Scientist: What is the target, and where does the binder sit?

Colleague: It is a hydrolase from Lentisphaeria, possibly just one domain of it. The site centers on a strand near its N-terminus, which pairs with a strand of an 86-residue minibinder. All structures here are computed models, and the binding outcomes are predictions drawn from them, not measurements.

Scientist: Here is the target sequence: MKNFFKKKNANPITVDIPIRPLTIAIDFDGTCVEHKYPDIGKEMPGASQTLRSLALREHRLILWTCREDFPDNPEAQYLSEAIQWFKEREIPLAGINKVPVEFDFRGEVGGRKPVFDMVIDDTNFGGFPGWPTIHYTLTGMPLI

And the starting binder: EEEEEYYPVPIGVTFEGNILTITIRVIEVDDEEVKEATYQFRFEVNLNEEKEFRLELPFPNTTLRVNVYLSDYRLTITIREVEEEE

This is the structural model for those sequences.
């Protein structure tokens, strides 16, 4: 159970609950799993539980990763391996390095920069708050 | 000894229509004893309106300042303990 107050706790607690489904970019290495590229590292605590919870709330999870598949090298299918990681954990993805046109306000014209409502990435300017914090912030519920 | 033994935790936030419901659970653990209380508060919140509420919790005898702002895509809630109560 996550606690946000202690006796004489000075820091405020903020919760930002989406009131509609969002399109969320999800980084993989360093975010869902520990850095170990090209291998897949150990799952970051709470990652799969949080991602499933967000998907249950109809958020559109877009895998946003530097991983690629190398067609001429069967041993270097690094993007496919990451996709399999999500599949094995029953985490639906709405897109892979791309936002489907129906969720792009620019329509068929589109553009090179995907339209995300939010980005979850260990390199975010403010740092990575951890999956329990992300879960609580986005759902209003502590991670079990 | 040197650790806080109670934990006010928001355990639920729901928003239906223009009514915000906040549920707060406070748990205090002291050795093998667990004390807890649950509080539920309901507020009317309108789009693009910032509102402030003060919530008095008999256990653990504190007052919380809750700021709420509703935008067209998210509900932002900030909770902090009132400093002027000491």
């Amino acid at each position: 159970m996550k606690n946000f107050f202690k006796k004489k706790n000075a820091n405020p607690i903020t919760v930002d609950i989406p009131i509609r489904p969002l399109t969320i970019a999800i980084d993989f290495d360093g975010t869902c799993v520990e850095h170990k590229y090209p291998d897949i590292g150990k799952e970051m605590p709470g990652a799969s539980q949080t991602l499933r919870s967000l998907a249950l709330r109809e958020h559109r999870l877009i895998l946003w990763t530097c991983r690629e598949d190398f067609p001429d090298n069967p041993e270097a299918q690094y993007l496919s391996e990451a996709i399999q990681w999500f599949k094995e954990r029953e985490i639906p993805l709405a897109g892979i390095n791309k936002v489907p046109v129906e969720f792009d306000f620019r329509g068929e014209v589109g553009g090179r920069k995907p339209v995300f409502d939010m980005v979850i990435d260990d390199t975010n300017f403010g740092g990575f708050p951890g999956w329990p914090t992300i879960h609580y912030t986005l759902t209003g519920m502590p991670l079990i | 000894e040197e650790e806080e033994e109670y934990y006010p935790v928001p355990i639920g936030v729901t928003f239906e229509g223009n009514i915000l419901t906040i549920t707060i659970r406070v748990i205090e653990v002291d050795d093998e004893e667990v004390k807890e209380a649950t509080y539920q508060f309901r507020f009317e919140v309108n789009l693009n309106e910032e509102k402030e509420f003060r919530l008095e919790l008999p256990f653990p005898n504190t007052t919380l300042r809750v700021n709420v702002y509703l935008s067209d895509y998210r509900l932002t809630i900030t909770i902090r303990e009132v400093e002027e109560e000491e």

How do they meet?

Colleague: Binder Tyr73, Leu75, Ile77 and Ile79 form backbone hydrogen bonds with target Ile19, Ile17, Val15 and Ile13, respectively.

Scientist: In that binder strand, Arg74 rests against target Asp16. What does R74N do?

Colleague: The prediction is about level, so the starting binder remains the working design. Asn74 touches target Ile17 instead, apparently an even trade.

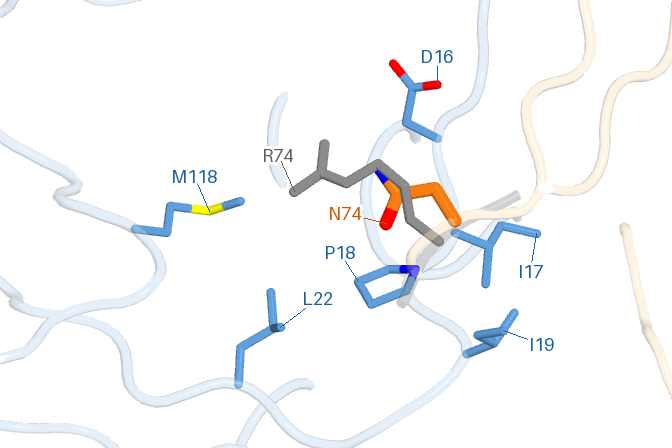
R74N near target Asp16, Ile17 and Pro18, with the old side chain gray, the new one orange and target residues blue. Throughout, dashed lines are the polar contacts of just the one model drawn; a bond that most other predictions lack is treated as absent in the text.

Scientist: Binder Tyr73, in the preceding loop, bonds to target Ile19 and leans on Arg20. What about Y73D?

Colleague: That mutant outperforms in silico and becomes the working design. Asp73 keeps both contacts, and its negative charge probably suits the arginine. Binder Pro10 and Arg74 also reach target Ile13 and Pro18, respectively, while binder Thr76 loses its packing against target Asp16.

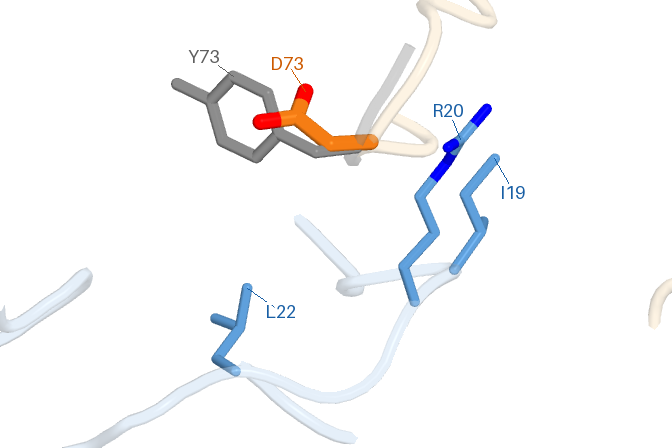
Y73D beside target Ile19, Arg20 and Leu22.

Scientist: Binder Leu75 pairs its backbone with target Ile17. How does L75T fare?

Colleague: It brings a large predicted loss, so leucine stays. The binder can no longer be placed reliably on the target. Threonine has the same backbone groups, which suggests that leucine's larger hydrophobic side chain supports the pairing or the binder's fold.

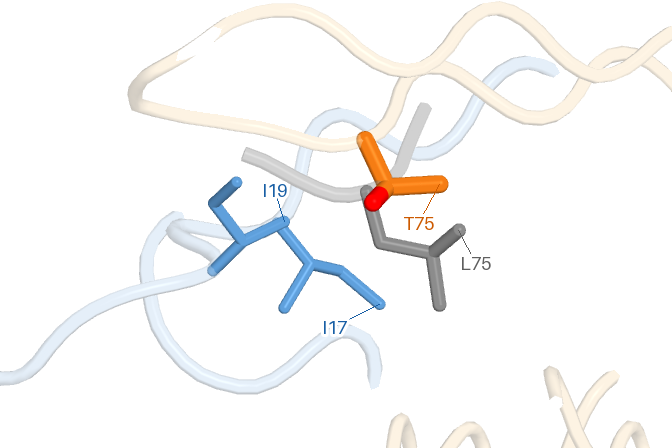
L75T with target Ile17 and Ile19.

Scientist: Farther along the strand, binder Arg80 lies against target Pro12. And R80E?

Colleague: The calculation sees little difference, and arginine stays. Glu80 meets the same proline, so that contact seems indifferent to charge.

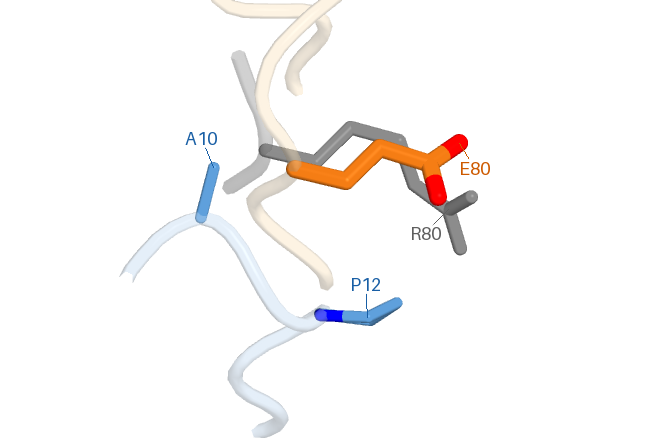
R80E near target Ala10 and Pro12.

Scientist: Glu5, in the binder's N-terminal loop, forms a salt bridge with target Lys6. What happens with E5T?

Colleague: Predicted binding holds steady, and the swap is set aside. Thr5 gives up the bridge and only grazes target Phe5, suggesting the charge pair contributes little.

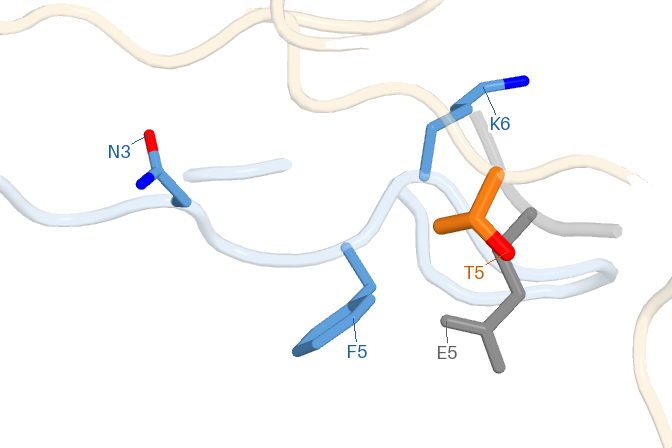
E5T with target Asn3, Phe5 and Lys6.

Scientist: Binder Glu2, in the same loop, has no lasting target contact. What about E2Q?

Colleague: It ties in silico and isn't kept. Gln2 finds no partner either, though binder Tyr6 now touches target Lys6.

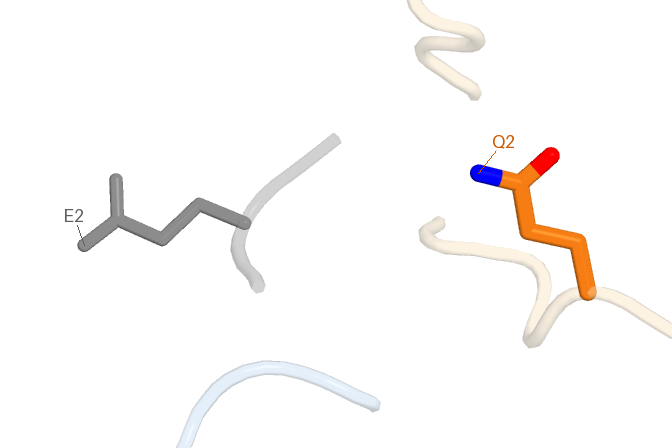
E2Q, with the old binder laid onto the new pose and no target residue close enough to draw.

Scientist: Thr38, in the binder's third strand, also lacks a steady target partner. And T38V?

Colleague: The modelled interaction hardly changes, so threonine stays. The similarly shaped valine doesn't engage the target, and binder Arg74 loses touch with target Pro18 at no evident cost.

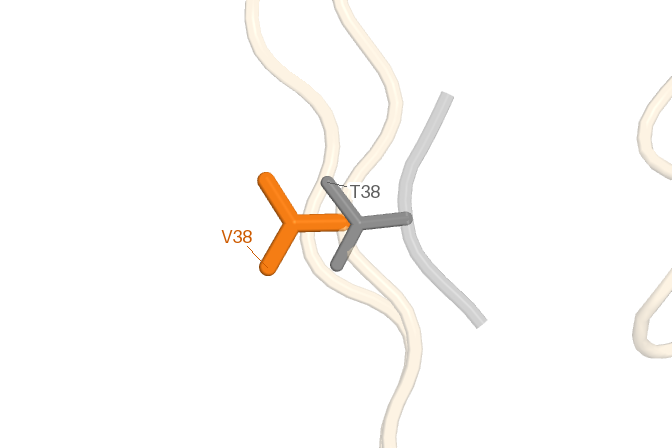
T38V, with no target residue near enough to show.

Scientist: Glu1, at the binder's tip, has no regular contact with the target. What does E1L do?

Colleague: It is neither favored nor disfavored, and is left out. Leu1 remains unengaged. Elsewhere, binder Pro8 meets target Phe5, while binder Arg74 loses a salt bridge to target Asp16.

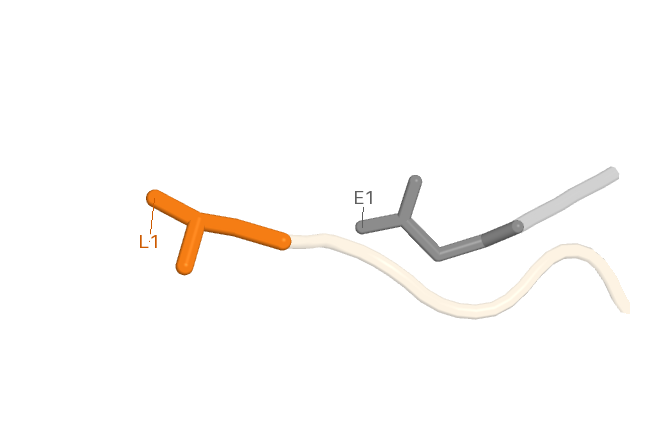
E1L, with the old binder overlaid on the new pose and no target residue within drawing range.

Scientist: Tyr6, in the binder's loop, just brushes target Phe5. How about Y6R?

Colleague: The prediction is much the same, and tyrosine stays. Arg6 settles against target Phe4, binder Pro8 against target Phe4 and Phe5, and binder Leu64 against that same Phe5. Binder Arg74 leaves target Pro18. Added contacts need not mean stronger predicted binding.

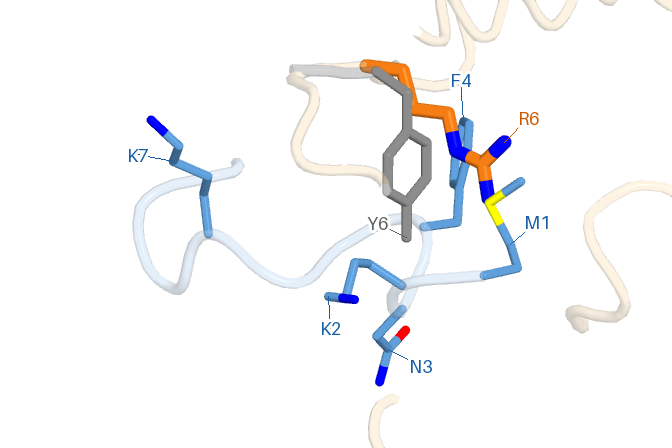
Y6R near target Asn3, Phe4 and Lys7.

Scientist: What if E2R reverses the charge of the binder's unengaged Glu2?

Colleague: There is no clear predicted gain or loss, so it isn't adopted. Arg2 has no stable partner, and binder Arg74 again slips off target Pro18. Charge at position 2 seems unimportant in this design.

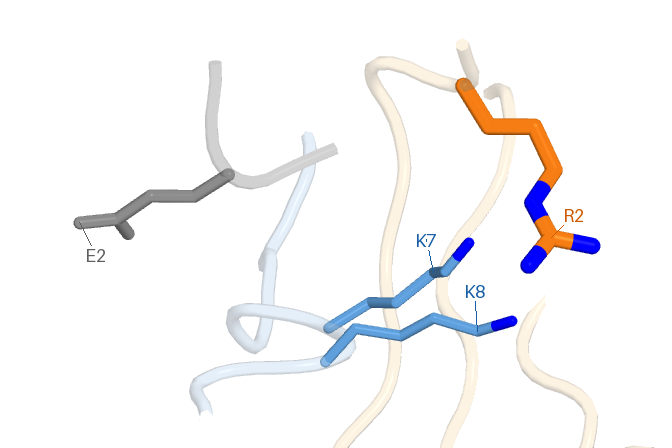
E2R with target Lys7 and Lys8, the old binder laid onto the new pose.

Scientist: Binder Glu5 still bridges to target Lys6. What comes of E5F?

Colleague: That mutant performs about equally in silico, and glutamate stays. The new ring finds no steady hold, while binder Val9 picks up target Ile13. Again the bridge looks dispensable.

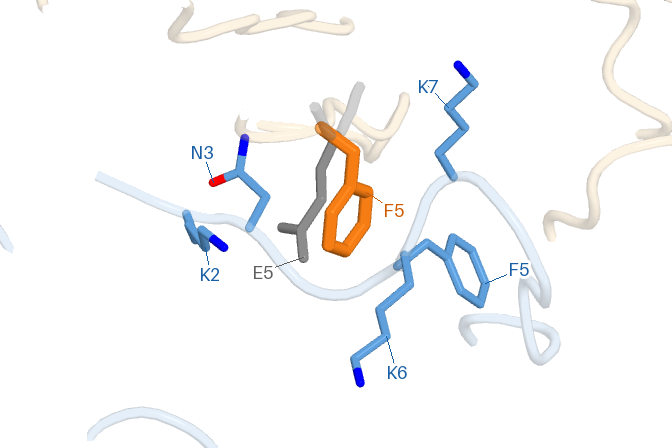
E5F near target Phe5, Lys6 and Lys7.

Scientist: In the working design, binder Arg74 has a salt bridge to target Asp16 and touches Pro18. What about R74F?

Colleague: The modelled interaction gets stronger, and the swap is carried forward. Phe74 lies against target Asp16, Pro18, Leu22 and Met118. Covering this largely hydrophobic patch probably more than repays the lost bridge, something the small, polar asparagine could not do.

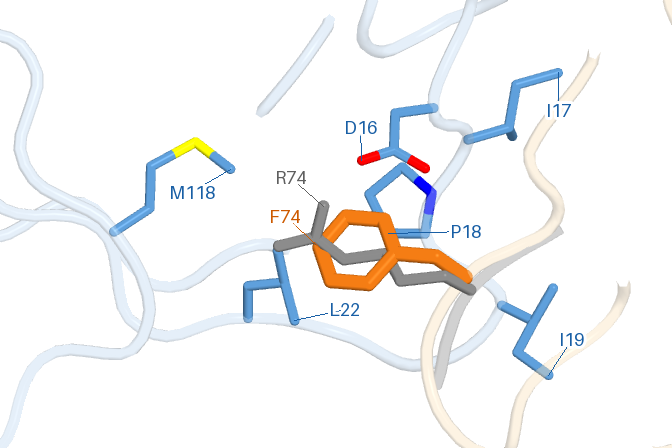
R74F among target Asp16, Pro18, Leu22 and Met118.

Scientist: Phe15, in the binder's first strand, only skims target Ile19. And F15R?

Colleague: It gives a large predicted gain and joins the working design. Arg15 still only skims Ile19, but the binder repositions. Its Pro8 reaches target Pro142, and its Val9 gains target Phe5 and a backbone hydrogen bond to target Tyr136. Binder Pro10 releases target Ile13 and its own bond to Tyr136, and binder Val13 leaves target Ile17. The gain may come from this new seating, since arginine's own contact doesn't explain it.

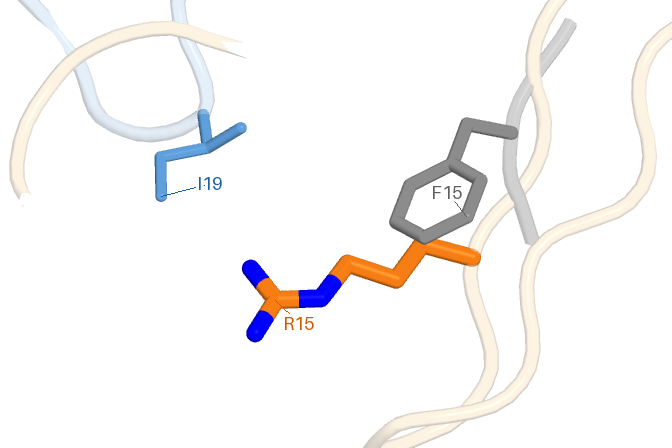
F15R beside target Ile19.

Scientist: In this pose, binder Glu5 has no consistent target contact. What does E5V do?

Colleague: The calculation strongly disfavors it, so glutamate stays. Val5 is also unengaged, but binder Tyr6 loses target Lys7, binder Pro8 loses target Pro142, and binder Glu81 loses its backbone hydrogen bond to target Asn11. Threonine and phenylalanine were tolerated in the earlier pose, so perhaps this arrangement is more sensitive to the loop's shape.

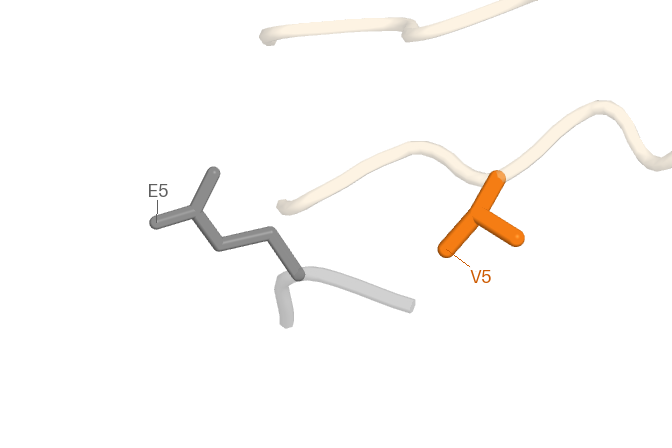
E5V, with the old binder superposed on the new pose and no target residue close enough to show.

Scientist: Nearby, binder Glu3 also has no settled partner. How does E3D fare?

Colleague: It underperforms by a wide margin in silico and is dropped. Asp3 makes no steady contact, yet the pose moves. Binder Pro8 trades target Pro142 for Phe5, while binder Val9 and Ile11 lose target Phe5 and Val15, respectively. The contacts don't reveal why a shorter side chain does this.

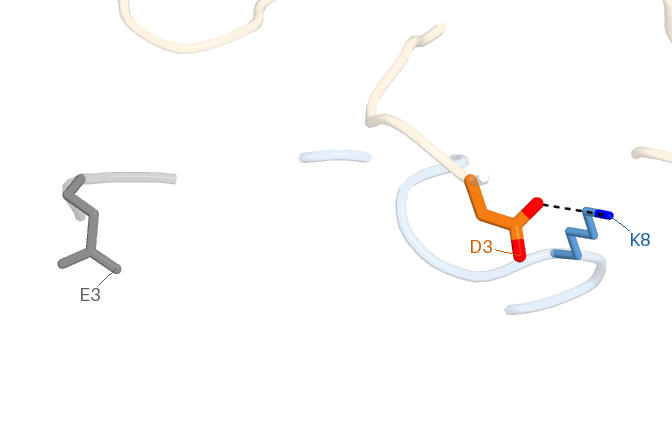
E3D with target Lys8, the old binder overlaid on the new pose.

Scientist: Binder Tyr7, in that loop, lightly touches target Phe4. What about Y7F?

Colleague: Computed binding is essentially unchanged, and tyrosine stays. Phe7 grazes target Lys8, and target Phe4 exchanges binder Val9 for binder Glu28. The hydroxyl appears to matter little.

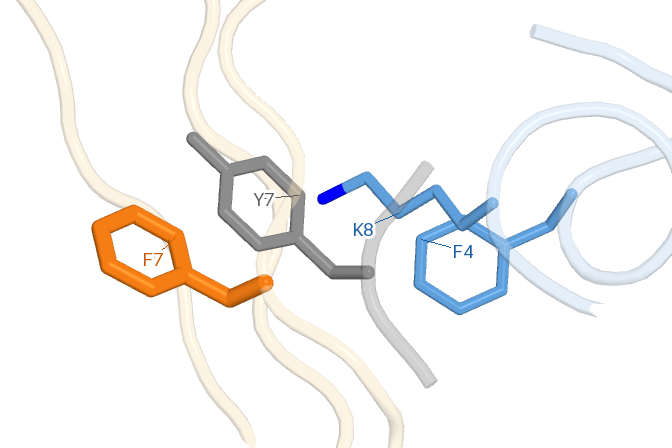
Y7F near target Phe4 and Lys8.

Scientist: Binder Asp72, in the loop before the pairing strand, brushes target Ile19 and Arg20. And D72G?

Colleague: The modelled interaction gets much weaker, so aspartate is retained. Gly72 brushes only Ile19, and the binder shifts. Its Val13 and Asp73 gain packing against target Ile17 and Arg20, respectively, but its Pro8 loses target Pro142 and its Val9 loses target Phe4 and Phe5. Glycine may loosen the turn, and it removes a negative charge near Arg20.

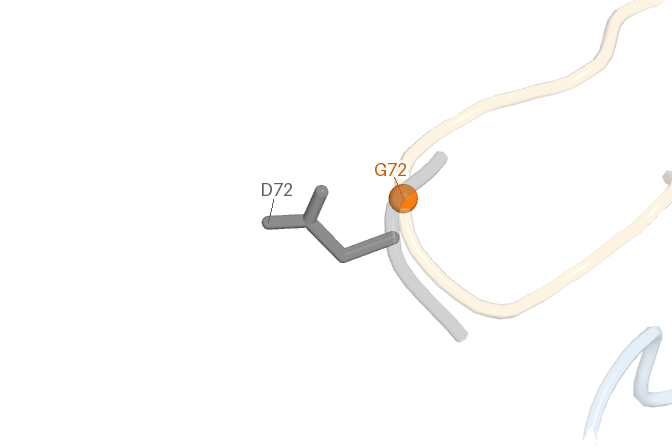
D72G, with no target residue close enough to draw.

Scientist: Pro8, in the binder's N-terminal loop, sits against target Tyr136 and Pro142. What happens with P8M?

Colleague: The predicted loss is large, and proline stays. Met8 holds no steady contact, and the pose changes. Binder Val9 loses its bond to target Tyr136, while binder Pro10 and Ile11 come away from target Pro142 and Val15, respectively. Proline's rigid ring probably shapes the loop in a way flexible methionine cannot.

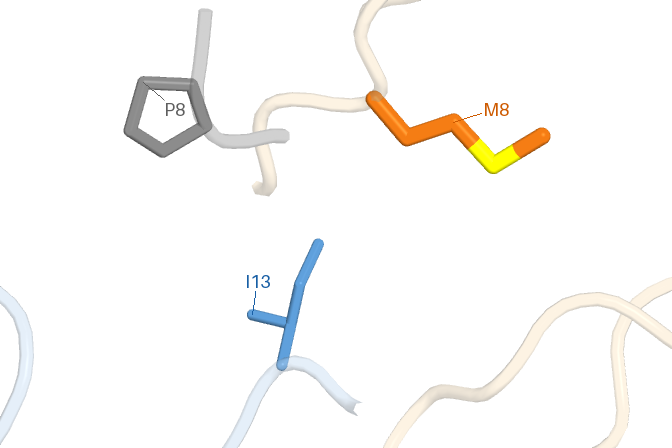
P8M with target Ile13, the old binder laid onto the new pose.

Scientist: Which design comes out best overall?

Colleague: The one carrying Y73D, R74F and F15R. It far outperforms the start in silico, and its interface is modelled with confidence. Its sequence is: EEEEEYYPVPIGVTREGNILTITIRVIEVDDEEVKEATYQFRFEVNLNEEKEFRLELPFPNTTLRVNVYLSDDFLTITIREVEEEE

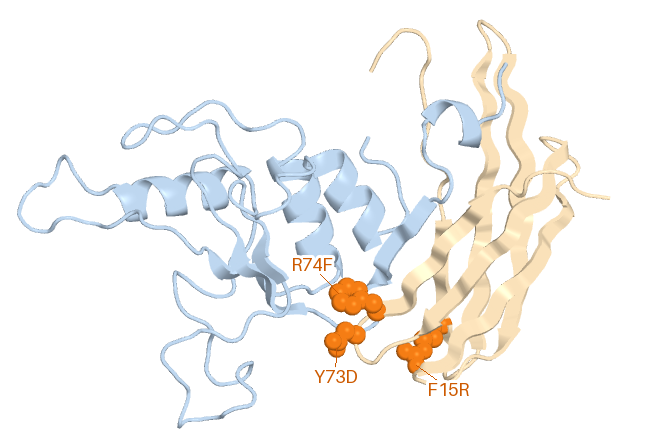
The whole final complex, with the target pale blue, the binder pale orange and side chains that differ from the start as orange spheres.

Scientist: So what does this target want from a binder?

Colleague: The predictions favor backbone pairing from binder Asp73 through Ile79, along target Ile19 back to Ile13. They prefer an acidic residue at binder position 73, which ends up salt-bridged to target Arg20, an aromatic ring at 74 for target Pro18, Leu22 and Met118, and leucine over threonine at 75. Binder Thr76 and Thr78 add hydrogen bonds to target Asp16 and Thr14, though no swap tests them.

They also favor arginine over phenylalanine at binder position 15, with a pose that lays the binder's nonpolar Pro8, Val9 and Pro10 across target Phe4, Phe5, Tyr136, Met141 and Pro142. In that pose, the swaps to avoid are flexible replacements for binder Pro8 or Asp72, along with E3D and E5V, which bring large predicted losses even though neither position steadily touches the target.